The target is an SgcJ/EcaC family oxidoreductase from Myxococcota, possibly a single domain of it: MASSASQAGAEDTTTPSTDEKAIRDLVEAWAQAVRDGDMDGVLAHHTMDVVMFDVPLPLQRTGLAAYRAAWEPFLSGGPHRGFTLGELSITAGGAAAFCHALVRVGDENDFAVRLTLGLVKARGRWLIAHEHHSAPLAEG

The starting binder is an antibody Fv: VH: EVQLVESGGGVVQPGRSLRLSCAASGFTGSLFSMHWVRQAPGRGLEWVAVILILWNQIHYVDSVKGRFTISRDNSKNTLYLQMNSLRAEDTAVYFCASSRNRRLNAMEYWGQGTLVTVSS VL: DIQMTQSPSSLSASVGDRVTITCRASQSILLGLNWYQQKPGKAPNLLIFAASRLQSGVPSRFSGSGSGTEFTLTISSLQPEDFAAYYCLQNGDEVRTFGQGTRLEIK

Binder residues are marked HC (heavy chain) or LC (light chain), and unmarked residues are the target's. Numbering runs sequentially along each chain. All structures and outcomes here are computed, not measured.

The site is mostly loops, with a helical stretch around Pro73. At the start, HC Phe32, HC Leu52, HC Trp55 and HC Gln57 gather around Val55 and Pro56. HC Trp55 and HC Asn56 hydrogen-bond to the helix backbone, HC Leu54 rests on Val105, and HC Leu104 on Leu137. Each mutant is made from the current lead, initially this design, and compared with it.

Is it fair to say that HC Trp55Ser/LC Ser56Thr is predicted to outperform the current lead? No, it falls far behind, and cannot be placed reliably on the target. In CDR-H2, HC Trp55 covers Val55 and Pro56 and shares a backbone hydrogen bond with Phe74, whereas LC Ser56 has no steady contact. Losing the large ring is the likelier cause, though the swaps are not tested separately.

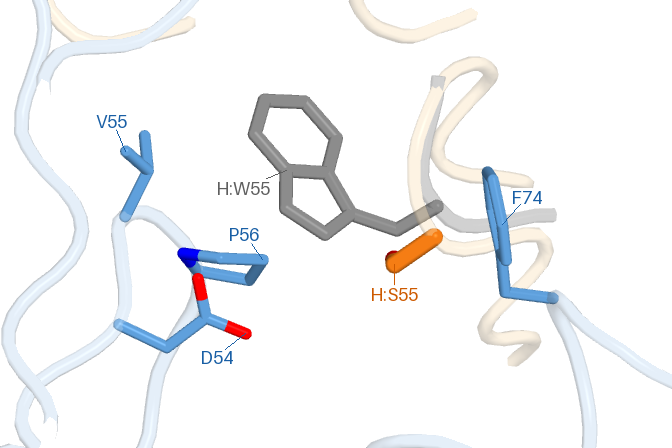
HC Trp55Ser beside Val55, Pro56 and Phe74, with the old side chain gray, the new one orange and target residues blue. The close-ups each come from a single predicted structure, whose polar contacts are dashed; a bond that most other predictions lack is treated as absent in the text.

Does HC Leu54Met/Asn56Asp/Arg102Thr improve predicted recognition of the target? No, recognition worsens sharply, and no dependable pose emerges. The swaps alter the side chain on Val105, replace the amide bonded to Pro73, and shorten a CDR-H3 residue that only grazes Leu137 and Ala138. Aspartate cannot normally donate a hydrogen bond to a backbone carbonyl, which may contribute.

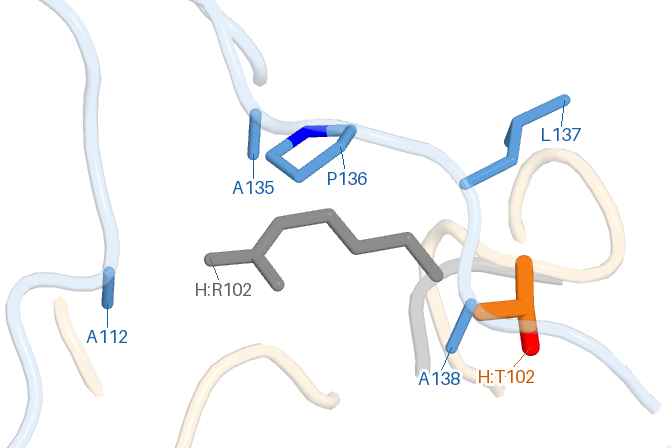
HC Arg102Thr near Pro136, Leu137 and Ala138.

Would HC Ser30Lys/Gln57Glu/Arg100Glu disrupt binding? Yes, it is predicted to do so severely. HC Gln57 lies against Pro56 and Pro73, which the glutamate only brushes. HC Glu100 loses the arginine's faint contact with Glu139, and HC Lys30 gains only glancing contacts around Glu108. Added negative charge may suit this acidic site poorly, but no one swap can be blamed.

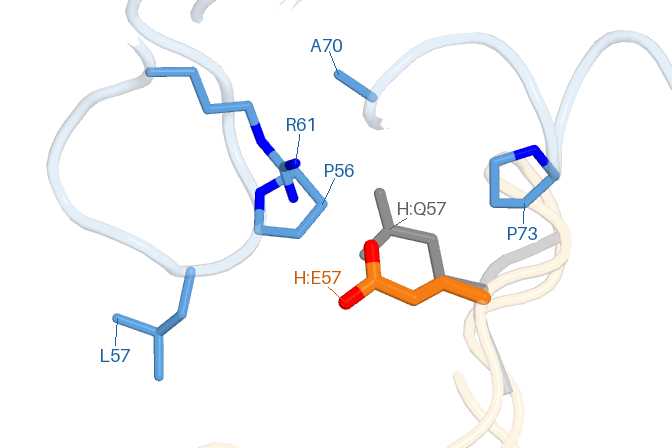
HC Gln57Glu near Pro56, Leu57 and Pro73.

In which direction does HC Gly29Lys push predicted binding? Nowhere; it stays about level. Neither glycine nor lysine at this CDR-H1 position keeps a steady hold on the target, and the swap is not kept.

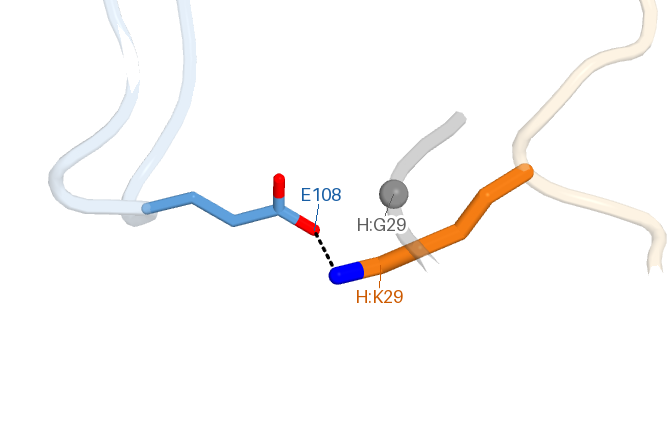
HC Gly29Lys with the target's Glu108.

Is HC Gly29Lys/Arg102Ser expected to enhance or reduce affinity? It is expected to enhance it, and becomes the current lead. HC Lys29 now lies along Asn109 and Asp110, hydrogen-bonding to the backbones of Asp107 and Asp110. HC Ser102 settles against Ala138, which the arginine hardly reached. HC Leu54 and HC Trp55 also gain Phe111, and HC Asn101 bonds to the Pro136 backbone. Since the lysine alone changed little, the serine matters, by itself or in partnership. Its smaller size may let the loops sit closer.

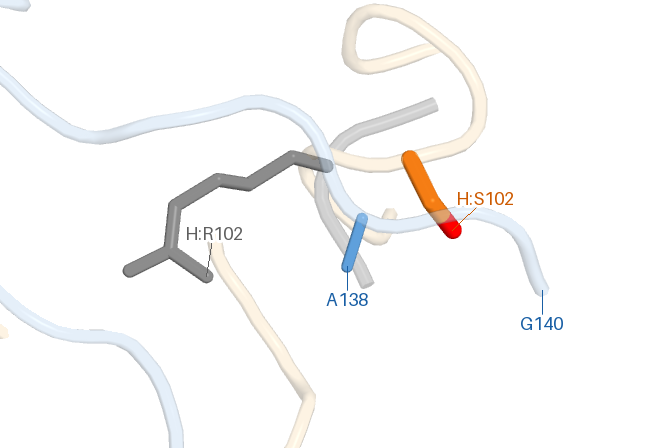
HC Arg102Ser near Ala138 and Gly140, with the old binder laid onto the new pose.

Can HC Ser30Asn be said to outperform the current lead? No, predicted performance is on par. Neither small polar side chain engages the target steadily from this spot in CDR-H1, and the lead is unchanged.

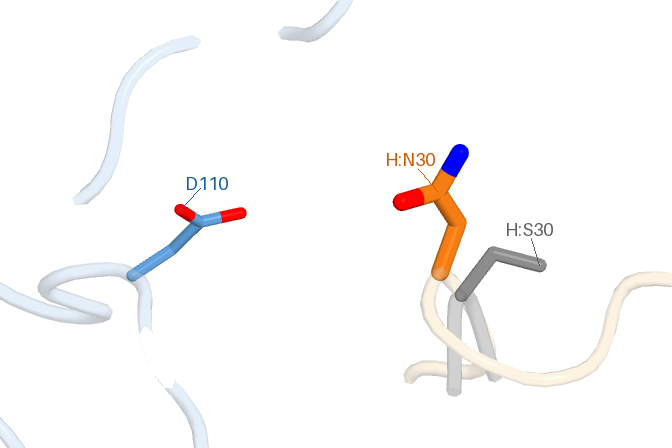
HC Ser30Asn with Asp110.

Does HC Leu54Asp/Asn56Ser/LC Gly92Pro confer better recognition? No, predicted recognition is far worse, with no trustworthy pose. HC Leu54 sits on Val105 and Phe111, a greasy patch where a carboxylate would be costly to bury. Serine may be too short to keep the HC Asn56 bond to Pro73, and proline could distort CDR-L3 where it skims Leu57. Any of these could be responsible.

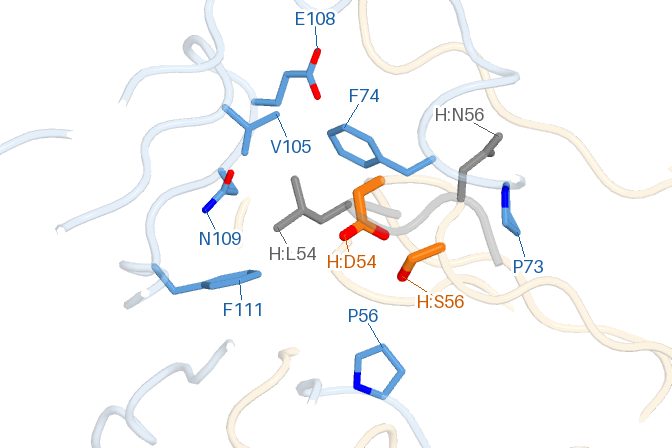
HC Leu54Asp/Asn56Ser near Pro73, Val105 and Phe111, with the mutant laid onto the earlier pose.

Would HC Lys29Tyr/Trp55Met disrupt binding? Yes, the predicted loss is large, and the complex cannot be modelled with confidence. The swaps remove the lysine that grips the Asp107 loop and the tryptophan that spans Val55, Pro56 and Phe111 while hydrogen-bonding to Asp54. Methionine is hydrophobic but offers neither a flat ring nor an NH donor, so greasiness alone may not suffice here.

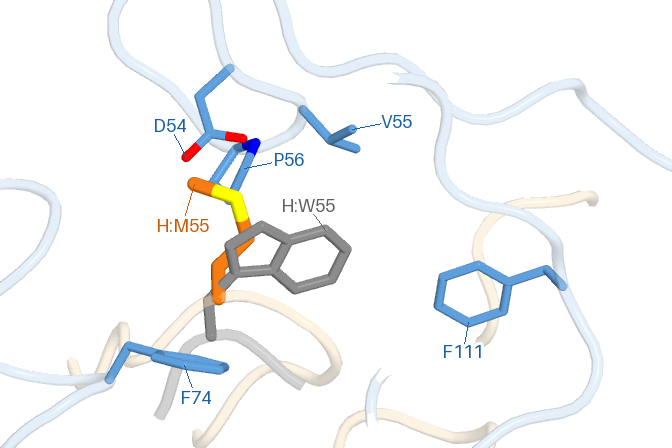
HC Trp55Met near Asp54, Val55, Pro56 and Phe111, with the mutant laid onto the earlier pose.

Which way does HC Phe27Gly/LC Glu94Asp move predicted binding? Neither way, and the current lead stays. The CDR-H1 phenylalanine only grazes Asp110, so glycine gives up little contact. In CDR-L3, the shorter aspartate leans on Leu57 as the glutamate did.

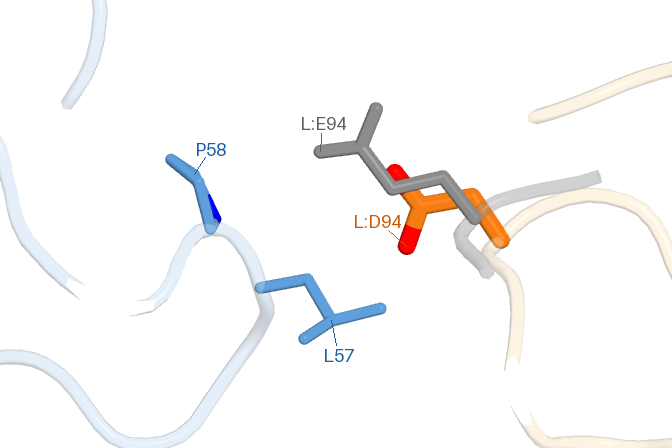
LC Glu94Asp beside Leu57 and Pro58.

Is HC Phe27Tyr/Ser30Asn/Asn101Tyr expected to be affinity-enhancing or affinity-reducing? Enhancing is the prediction, and all three swaps enter the current lead. HC Tyr27, with its added hydroxyl, turns a passing contact with Asp110 into a hydrogen bond. HC Tyr101 trades the asparagine's bond to the Pro136 backbone for broad packing across Val55, Phe111, Ala135, Pro136 and Leu137, a nonpolar surface well suited to a ring. HC Asn30 still has no steady partner. The tyrosines are the likelier contributors, but their shares cannot be separated.

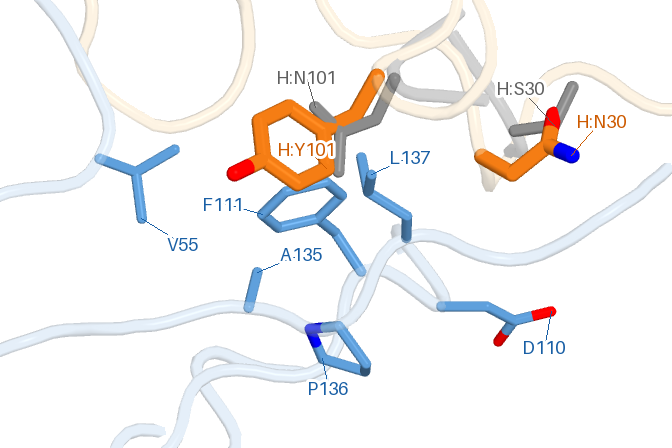
HC Asn101Tyr/Ser30Asn with Val55, Asp110, Phe111 and Leu137.

Is it fair to say that HC Tyr101Glu outperforms the current lead? No, it is predicted to underperform. Of the surface the tyrosine covered, glutamate keeps only Phe111. This single swap suggests that the patch prefers a broad, uncharged side chain.

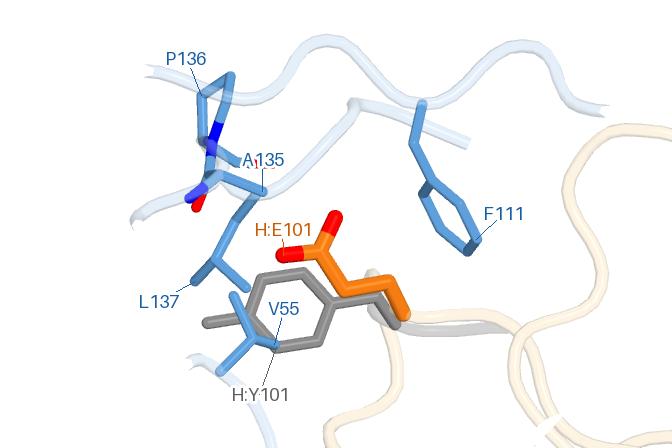
HC Tyr101Glu among Val55, Phe111, Ala135, Pro136 and Leu137.

Does HC Phe32His confer improved recognition? No, predicted recognition worsens. The CDR-H1 phenylalanine bridges Val55 and Phe111, while histidine reaches only Phe111. A smaller, more polar ring seems a poorer match for these hydrophobic neighbors.

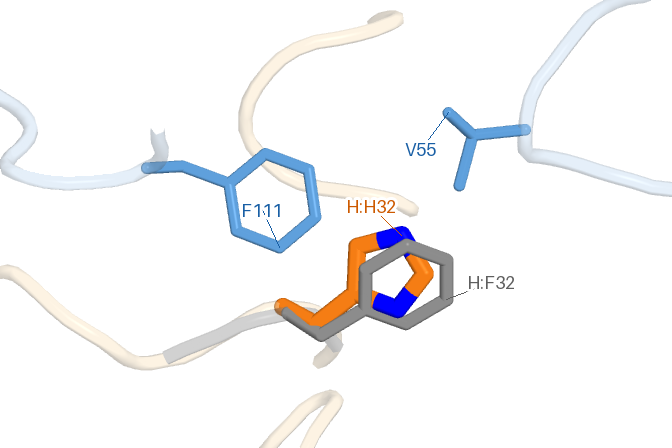
HC Phe32His beside Val55 and Phe111.

Would HC Glu108Ala disrupt binding? No, it is predicted to enhance it, and the mutant becomes the current lead. This CDR-H3 position has no steady target contact before or after, yet CDR-H1 shifts. HC Asn30 gains backbone hydrogen bonds with the target's Glu108 and Asn109, and HC Tyr27 reaches Gly140, while HC Lys29 releases Asp110 and HC Phe32 releases Phe111. The effect looks indirect, perhaps through loop shape or less negative charge facing an acidic target.

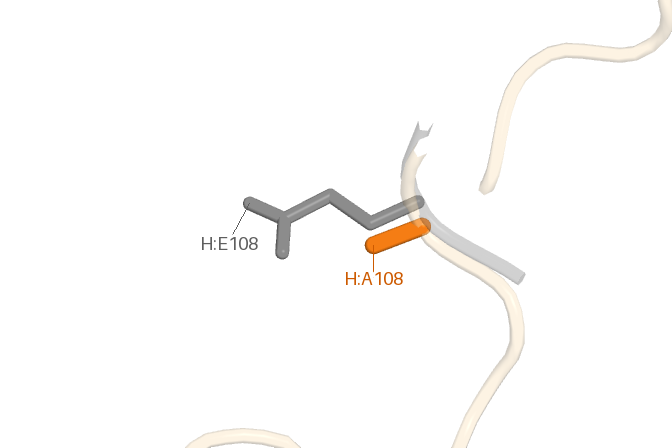
HC Glu108Ala, with no target residue close enough to be drawn.

In which direction does HC Lys29Ser/Arg100Gly/Tyr101Leu push predicted binding? Downward. HC Ser29 loses the lysine's bond to Asp107 and only skims that loop. HC Gly100 gives up the arginine's contacts with Glu139 and Gly140. HC Leu101 touches Val55 in place of Phe111, Ala135 and Leu137. HC Asn30 and HC Tyr27 also lose their latest gains. HC Leu54 and HC Trp55 recover Phe111, apparently too little to offset three shortened side chains.

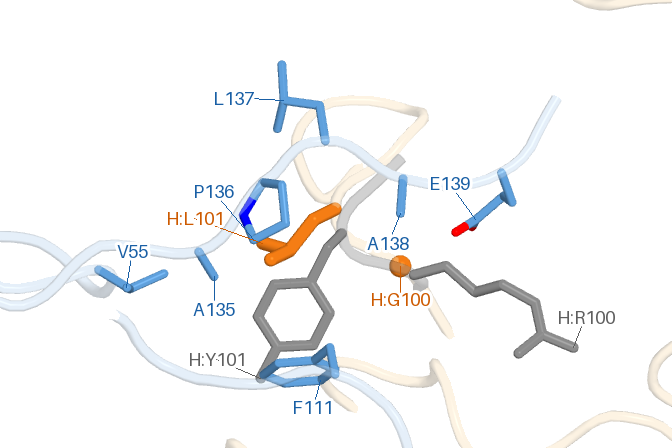
HC Tyr101Leu/Arg100Gly near Val55, Phe111, Leu137 and Glu139.

Is HC Tyr27His/Leu54Phe/Arg103Tyr expected to raise or lower affinity? It is expected to lower it. HC Phe54 spreads beyond Val105 to Phe74, Phe111 and Val113, and HC Tyr101 gains some packing. However, HC His27 loses the hydrogen bond to Asp110, HC Tyr103 loses the salt bridge to Glu139, and HC Lys29 and HC Asn30 each drop a bond to the Asp107 loop. The polar losses seem to outweigh the extra packing, leaving the phenylalanine's own value unknown.

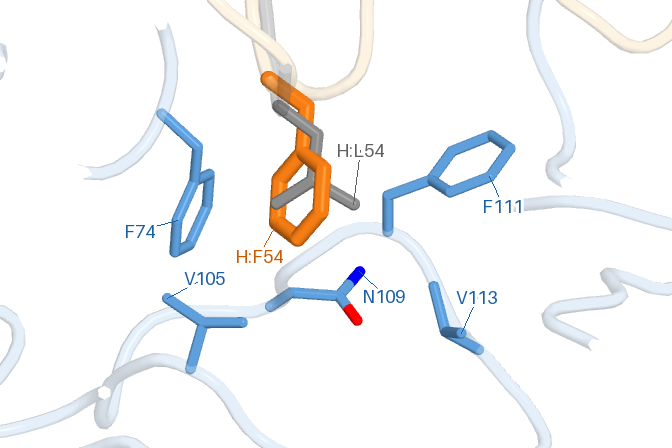
HC Leu54Phe among Phe74, Val105, Phe111 and Val113.

The best design overall carries HC Phe27Tyr/Gly29Lys/Ser30Asn/Asn101Tyr/Arg102Ser/Glu108Ala. It has a confidently modelled interface and is predicted to bind far better than the start: VH: EVQLVESGGGVVQPGRSLRLSCAASGYTKNLFSMHWVRQAPGRGLEWVAVILILWNQIHYVDSVKGRFTISRDNSKNTLYLQMNSLRAEDTAVYFCASSRYSRLNAMAYWGQGTLVTVSS VL: DIQMTQSPSSLSASVGDRVTITCRASQSILLGLNWYQQKPGKAPNLLIFAASRLQSGVPSRFSGSGSGTEFTLTISSLQPEDFAAYYCLQNGDEVRTFGQGTRLEIK

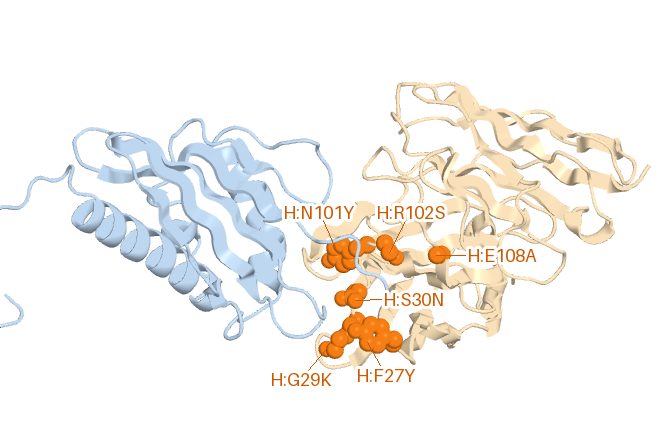
The whole final complex, with the target pale blue, the binder pale orange and the changed side chains as orange spheres.

The predictions favor a hydrophobic center flanked by polar contacts. For the center, they prefer phenylalanine at HC 32 against Val55 and tyrosine at HC 101 against Phe111, Ala135 and Leu137, both backed by single swaps. Evidence from combined swaps also supports tryptophan at HC 55 over Val55 and Pro56, a nonpolar side chain at HC 54, and neutral amides at HC 56 and HC 57 beside Pro73.

Along the acidic loop from Asp107 to Asp110, the models favor hydrogen-bonding residues: HC Tyr27, HC Lys29 and HC Asn30, the last two engaging only after changes elsewhere. Near Glu139 they favor arginines at HC 100 and HC 103 with a small serine at HC 102, and away from the contact surface, alanine over glutamate at HC 108. They argue against shrinking the central rings, adding acidic side chains at the interface, and giving up the polar contacts on the flanks in exchange for more packing.